The target was a CENP-V/GFA domain-containing protein from Alphaproteobacteria.

Target sequence: MPIFHAKCPCGALSLEVDGDPLHNHSCTCTRCQRASGSALSHNVWFREGDVRIVSGDYSTWFPQGESTPEVMKAFCRICGGGGFSKSGDYFPGSVVIAGGTFADPAFPAPDHVHWWNNRPHWIGLAEAIERHGEG

Starting minibinder sequence: DIYKEVVRIIEVRDTSPDSGKLIVFYILVNKNGSLLEVIVLYTEEKQREARKAMEKLAKELGISIEKRHFFHN

Predicted structure:
């Protein structure tokens, strides 16, 4: 099985993954658009035991909200670039890595896109990616 | 049988507050907190089938299904 390498823009936060994704999806909800600064997020789920932080000091942020899971978001302390997140209460034992941090054109595509109806009017995706308008 | 090692089953419901559309996750956790599997269900039919399977597994293992709910808005 391939080993995946993820890095923040400056390289100071570096992850190594030895295992296949548990779940690989994108989301076009407005919250994910704000969080990513992009038309969509790319969320790749791995077993925590498959993920190793190779290097880097990271900062954490805990988004607040009554109707959202408690989530720890980790990002590079130096450049602010995105890394990974965890939610031990809702999704114990998993780590979600921003797919763009692999920066690999051959990285596996998402199988699903969530909240497609909230997408910017100008984007499209490959036909093989299953769209979910609301959810 | 890898499912004999399951000690927690967590059902997470991700519901649209406007439409009521629902995505259901089942997270299977092994001893020592190790994650065995994440199962994602997008349709009512698949959700119903999965719920029956998880209820059967929980009964066989003598555990309950832990439930979590959030609204995506």

All structures and changes in binding described here were computed, and none was checked by experiment.

The first trial made two substitutions in the binder's third strand, L36Q and V40H. L36 had formed a backbone hydrogen bond to target R47, and V40 had rested against target H23. The pair was expected to hurt. The variant could not be placed reliably on the target, so the cause remained unclear, and the starting design stayed the parent, the best design so far.

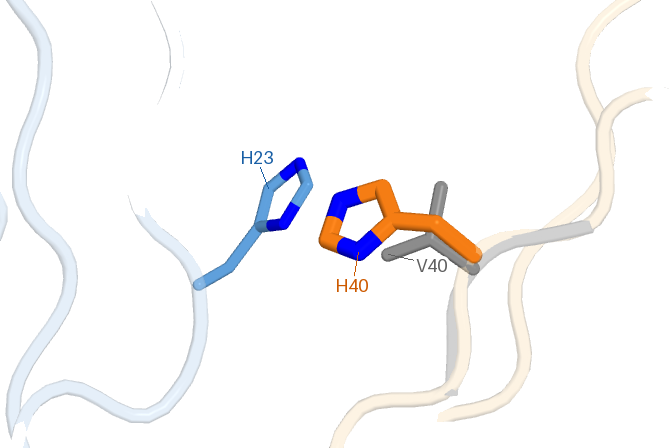
V40H beside target H23, with the variant overlaid on the parent's pose, the old side chain in gray, the new in orange and the target in blue. Each close-up shows one of several predicted models, with close polar atoms joined by dashes; some don't hold up in repeat predictions, and the text doesn't count them.

Trial 2 tested V12S in the first strand, where valine had touched target Y90 and F91. This was expected to hurt binding. No dependable pose emerged, but a small polar serine probably suited the two aromatic rings less well than a nonpolar side chain.

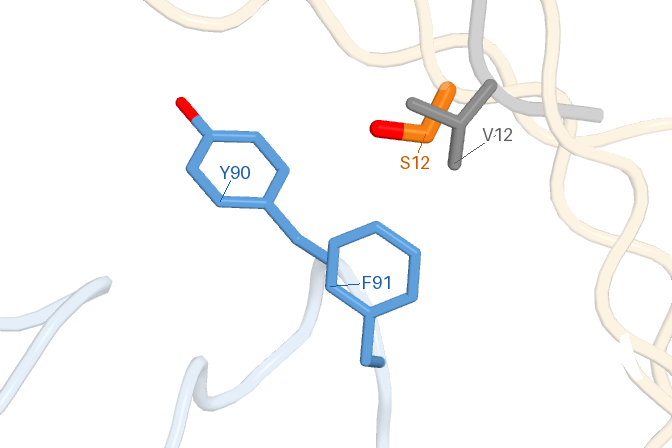
V12S with target Y90 and F91.

In trial 3, V40S replaced the binder valine that lay against target H23. Serine was expected to hurt here too. The binding geometry was uncertain, though lost nonpolar contact with the histidine ring was a plausible cause.

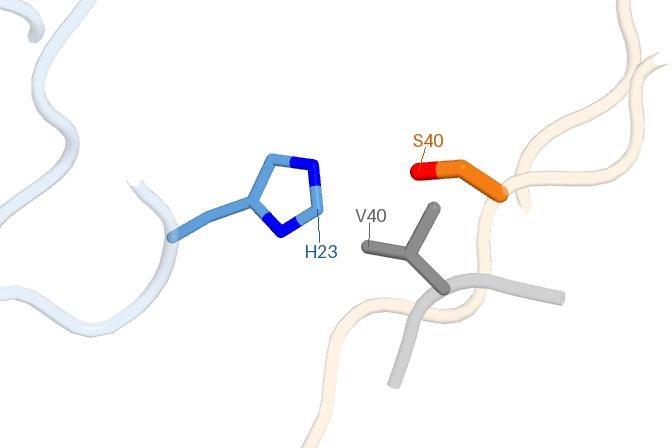
V40S with target H23.

Trial 4 combined R8Q, L36R, R68E and F71M. Binder R8 had grazed target P92, and the L36 backbone had bonded to target R47. In the fourth strand, R68 had formed a salt bridge and hydrogen bond with target D89 and touched Y90, while F71 had paired backbones with target S67. The set was expected to hurt badly and gave no reliable pose. Placing glutamate near target D89 and arginine near target R47 may have caused repulsion, but neither effect was isolated.

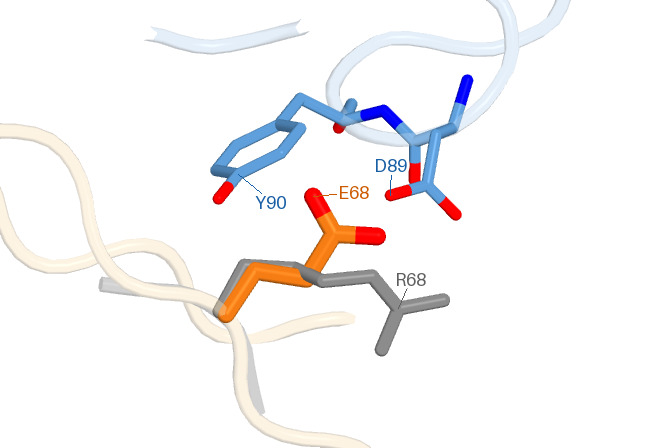
R68E near target D89 and Y90, with the variant overlaid on the parent's pose.

Trial 5 introduced S34R at a binder loop position that had made no lasting target contact. The substitution was expected to help, and the variant became the parent. The arginine lay close to target R47, another positive charge, so the modelled contacts did not explain the gain.

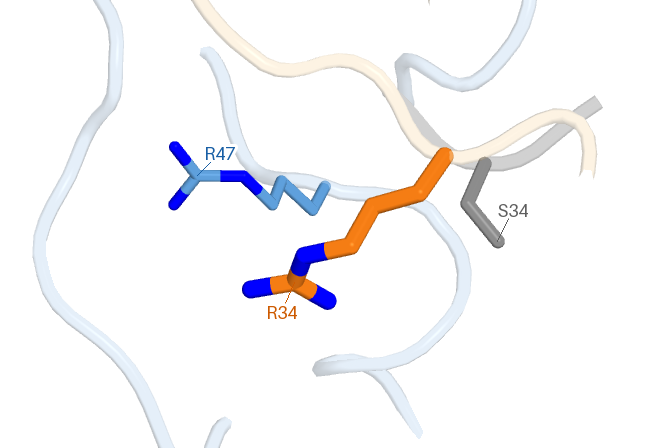
S34R with target R47.

Trial 6 made S16N, I23E, I27F and L35V. On the target, these binder positions had touched W115, H114 and G135, F91, and a patch of L22, G93 and S94, respectively. Together the substitutions were expected to make little difference, and the parent was kept. In a shifted pose, F27 reached target W45, F91 and P92, whereas E23 lost the isoleucine's contacts. N16 kept target W115, and V35 gave up target S94. Gains and losses may have cancelled.

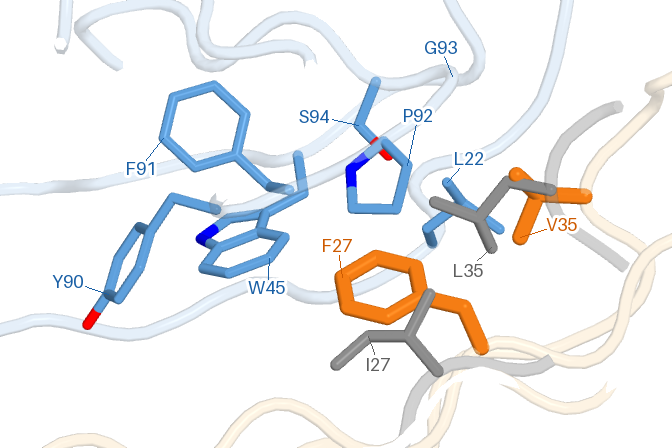
L35V and I27F among target L22, W45, F91, P92, G93 and S94.

Trial 7 paired V12M with L35H. Binder V12 had met target Y90 and F91, and loop residue L35 had lain against target L22, G93 and S94. The combination was expected to hurt severely. No trustworthy complex was obtained; perhaps one or both sites needed a compact aliphatic side chain.

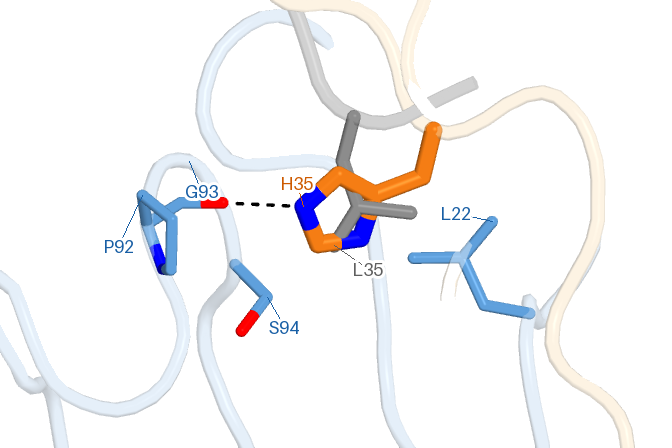
L35H with target L22, P92, G93 and S94.

V40L, in trial 8, enlarged the binder side chain facing target H23. It was expected to hurt. Leucine still touched H23, but the binder shifted, gaining contacts with target Y90 and W115 and losing others with F91, E134 and G135. Taken with the serine result, this suggested that both size and nonpolar character mattered.

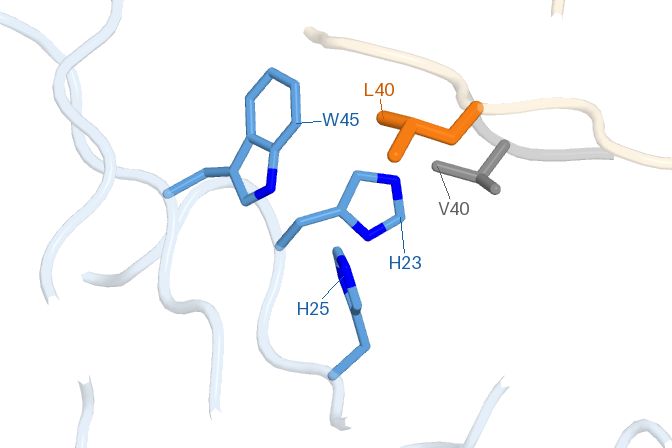
V40L with target H23, H25 and W45.

Trial 9 tested L36V, at the third-strand residue whose backbone had bonded to target R47. This was expected to hurt greatly. Valine only brushed R47, and fourth-strand contacts rearranged. Branching nearer the main chain may have disturbed the hydrogen bond, since even a backbone contact can depend on side-chain shape.

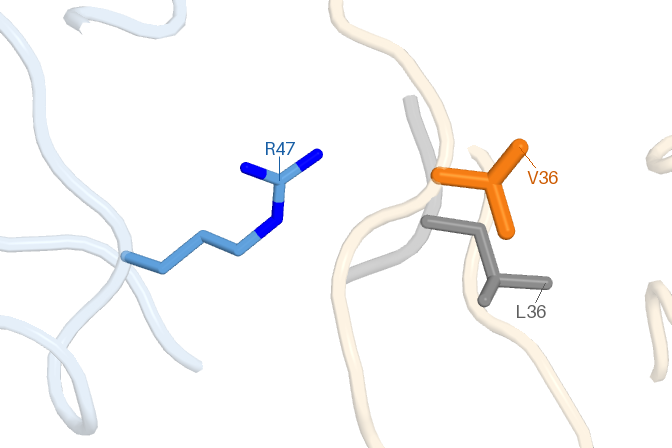
L36V with target R47.

Trial 10 took L35V alone, shortening the loop side chain that had touched target L22, G93 and S94. It was expected to help and was carried forward with S34R. Valine retained target L22 and G93 and the backbone bond to R47, but lost S94, and binder H69 lost a backbone bond to target Y90. The smaller residue may have fitted more easily, although the contacts showed no clear benefit.

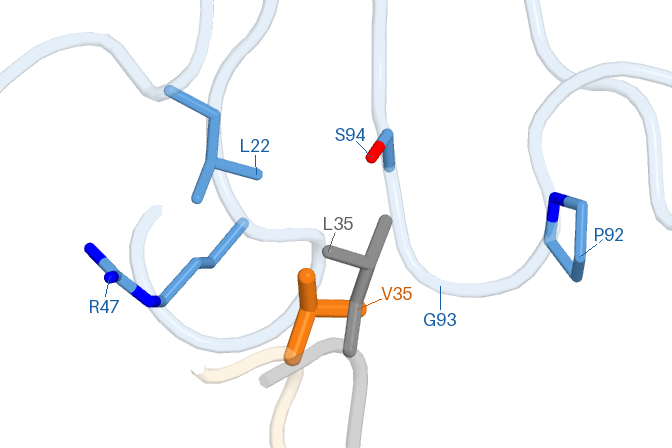
L35V with target L22, R47, P92, G93 and S94.

In trial 11, R68Y removed the fourth-strand arginine that had hydrogen-bonded to the backbone of target D89. The exchange was expected to hurt. Tyrosine leaned on target Y90 instead, and new contacts elsewhere did not compensate. A flexible, positive hydrogen-bond donor probably suited this acidic spot better.

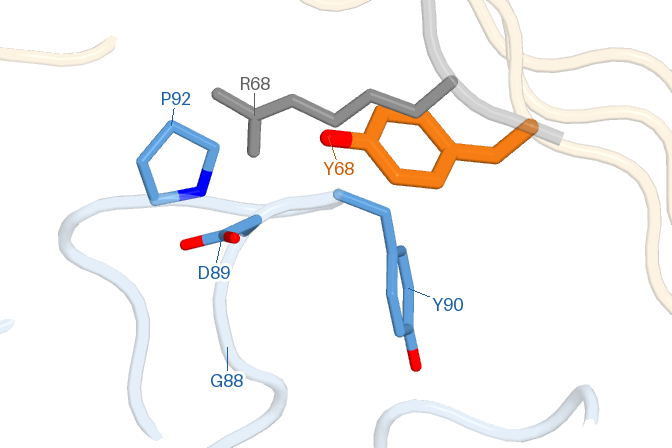
R68Y with target G88, D89, Y90 and P92.

Trial 12 combined F25Y, R34Q, Y42A and N73E. In this parent, F25 had touched target W45 and Y90, and R34 had lain against target R47 with a salt bridge to D50. Loop residue Y42 had contacted target H112, H114 and H132, hydrogen-bonding to H114, and the N73 backbone had bonded to target R31. The set was expected to hurt considerably. Y25 traded target Y90 for F91, Q34 and E73 made no stable contact, and A42 reached only target H132 and G135. Losing the ring among the histidines or the salt bridge could each have contributed.

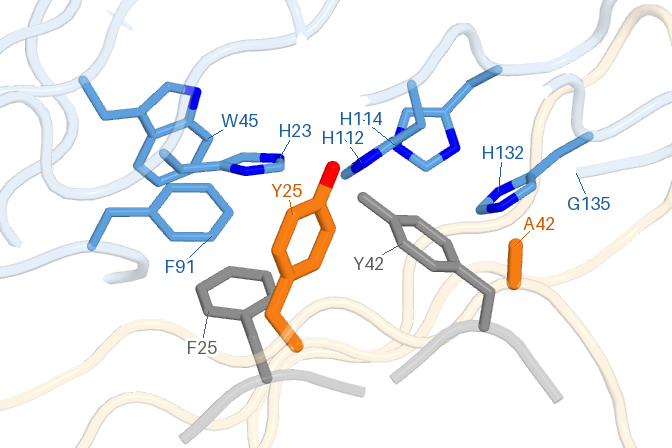
Y42A and F25Y with target H23, W45, F91, H112, H114, H132 and G135.

Trial 13 placed F70K in the fourth strand, where phenylalanine had spanned target P69, D89 and Y90. Lysine was expected to hurt. Of those partners it kept only Y90, presumably because a thin, charged chain could not cover the same surface as a ring.

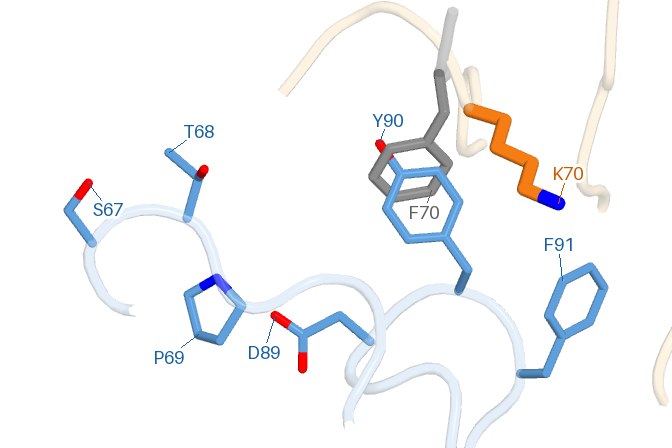
F70K with target S67, T68, P69, D89, Y90 and F91.

Trial 14 made V12K, at a binder valine that now rested on target Y90. The substitution was expected to hurt sharply, and no credible pose resulted. Burying a charge beside the aromatic loop was probably costly, consistent with the earlier serine result.

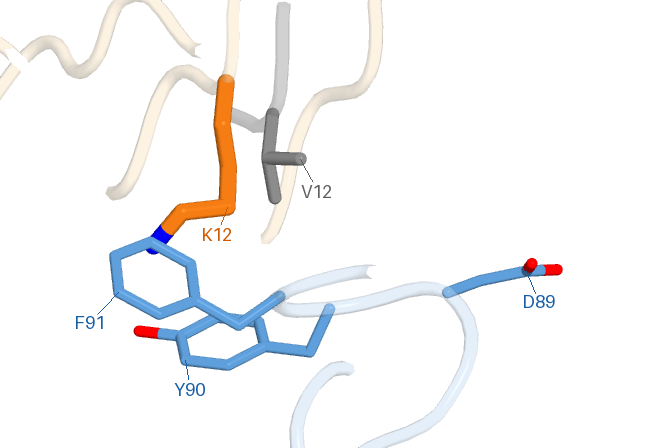
V12K with target D89, Y90 and F91.

Trial 15 brought together D14P, F25M, I27Y and N73I. Binder D14 had hydrogen-bonded to target Y90, F25 had met target W45 and Y90, I27 had touched target F91, and N73 had bonded to target R31. These substitutions were expected to hurt. The pose moved, and P14, M25 and Y27 all settled on target F91. Y27 also reached target P92 and S94, while I73 added target Q64. Lost contacts with Y90, or proline's poor fit in a strand, may have outweighed the additions.

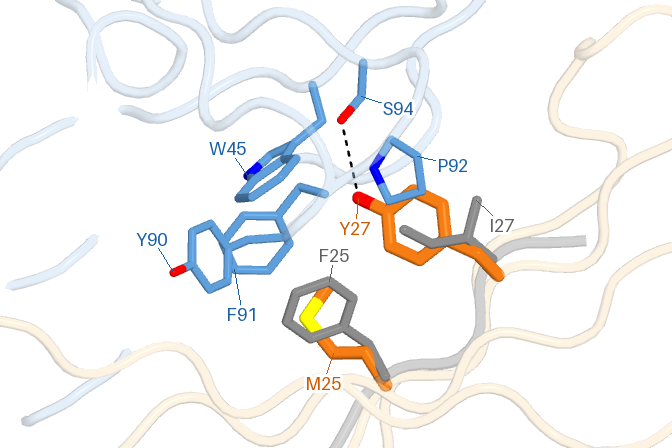
I27Y and F25M with target W45, Y90, F91, P92 and S94.

Trial 16 paired I23F in the second strand with F71Y in the fourth. I23 had only skimmed target H114 and G135, as F71 had target S67. The pair was expected to help, and both passed into the parent. F23 pressed against target H114, while Y71 lay against target S67 and made a backbone-to-backbone hydrogen bond with it. Either firmer contact might have accounted for the improvement.

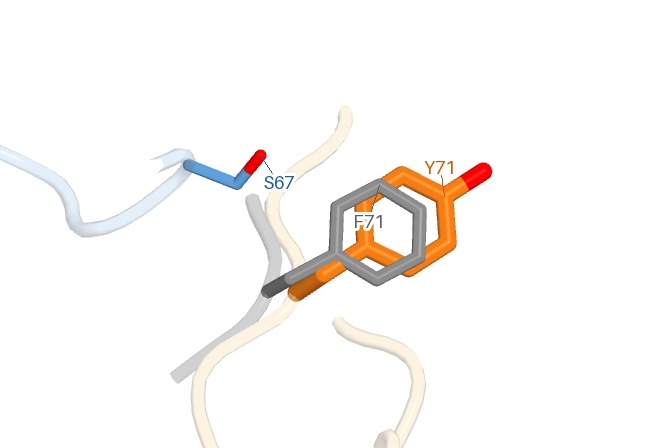
F71Y with target S67.

Trial 17 tested P17R, at a binder loop residue with no persistent target partner. It was expected to leave binding about the same and was not retained. Arginine hydrogen-bonded to the backbone of target E66 and binder F70 gained target T68, but binder H72 lost target P69 and Y90, perhaps an even trade.

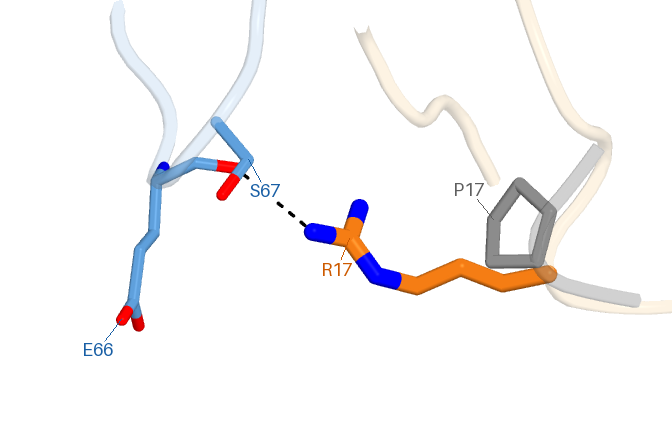
P17R with target E66 and S67.

Trial 18 combined P17R with three substitutions in the binder's second strand, L22S, I27F and V29F. Of the old residues, only I27 had steadily touched the target, at F91 and P92. The combination was expected to help and was kept. F27 added target W45, F29 reached target P92, R17 again bonded to target E66, and S22 made no lasting contact. Since P17R alone had been neutral, broader aromatic packing was a likely explanation, though neither new ring was tested separately.

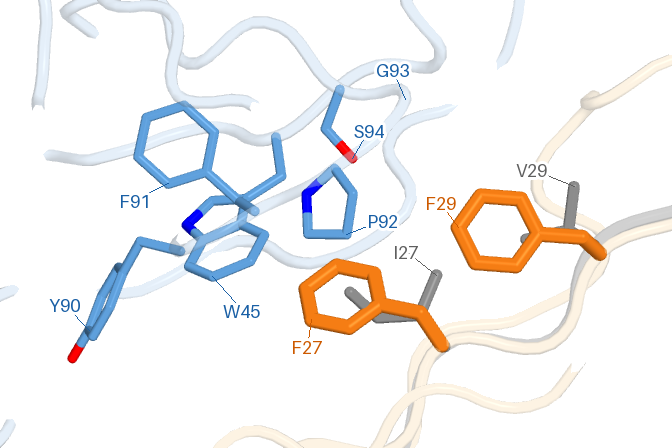
I27F and V29F with target W45, Y90, F91, P92, G93 and S94.

This variant was the best overall and was predicted to bind far better than the start. It carried P17R, L22S, I23F, I27F, V29F, S34R, L35V and F71Y.

Final sequence: DIYKEVVRIIEVRDTSRDSGKSFVFYFLFNKNGRVLEVIVLYTEEKQREARKAMEKLAKELGISIEKRHFYHN

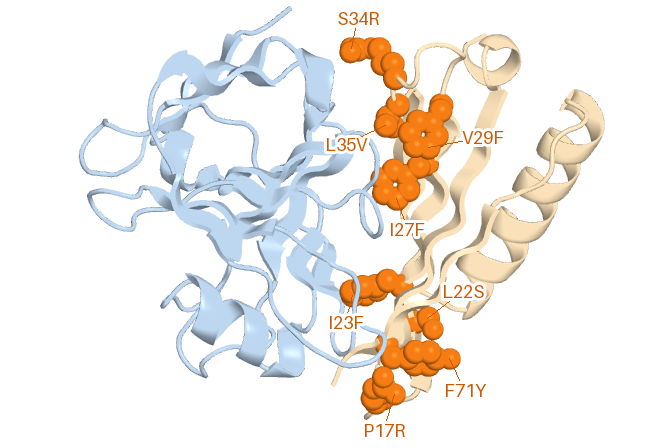
The final complex, with the target in pale blue, the binder in pale orange and side chains that differ from the start as orange spheres.

The predictions favored a binder that covered target W45, Y90, F91 and P92 with nonpolar side chains: valine at binder position 12 and phenylalanine at 70, with phenylalanines at 25, 27 and 29 supported only by combined substitutions. Against the target's histidines they favored valine at 40 and, again from combinations, phenylalanine at 23 and tyrosine at 42. Near target R47, the preferred binder residues were arginine at 34, valine at 35 and leucine at 36. Arginine at 68 suited target D89, and tyrosine at 71 accompanied backbone pairing with target S67.

The predictions argued against polar or charged residues at binder positions 12 and 40, lysine at 70, and removing the arginine at 68. They also discouraged treating leucine and valine as interchangeable, since the same leucine-to-valine substitution was expected to help at 35 and to hurt greatly at 36.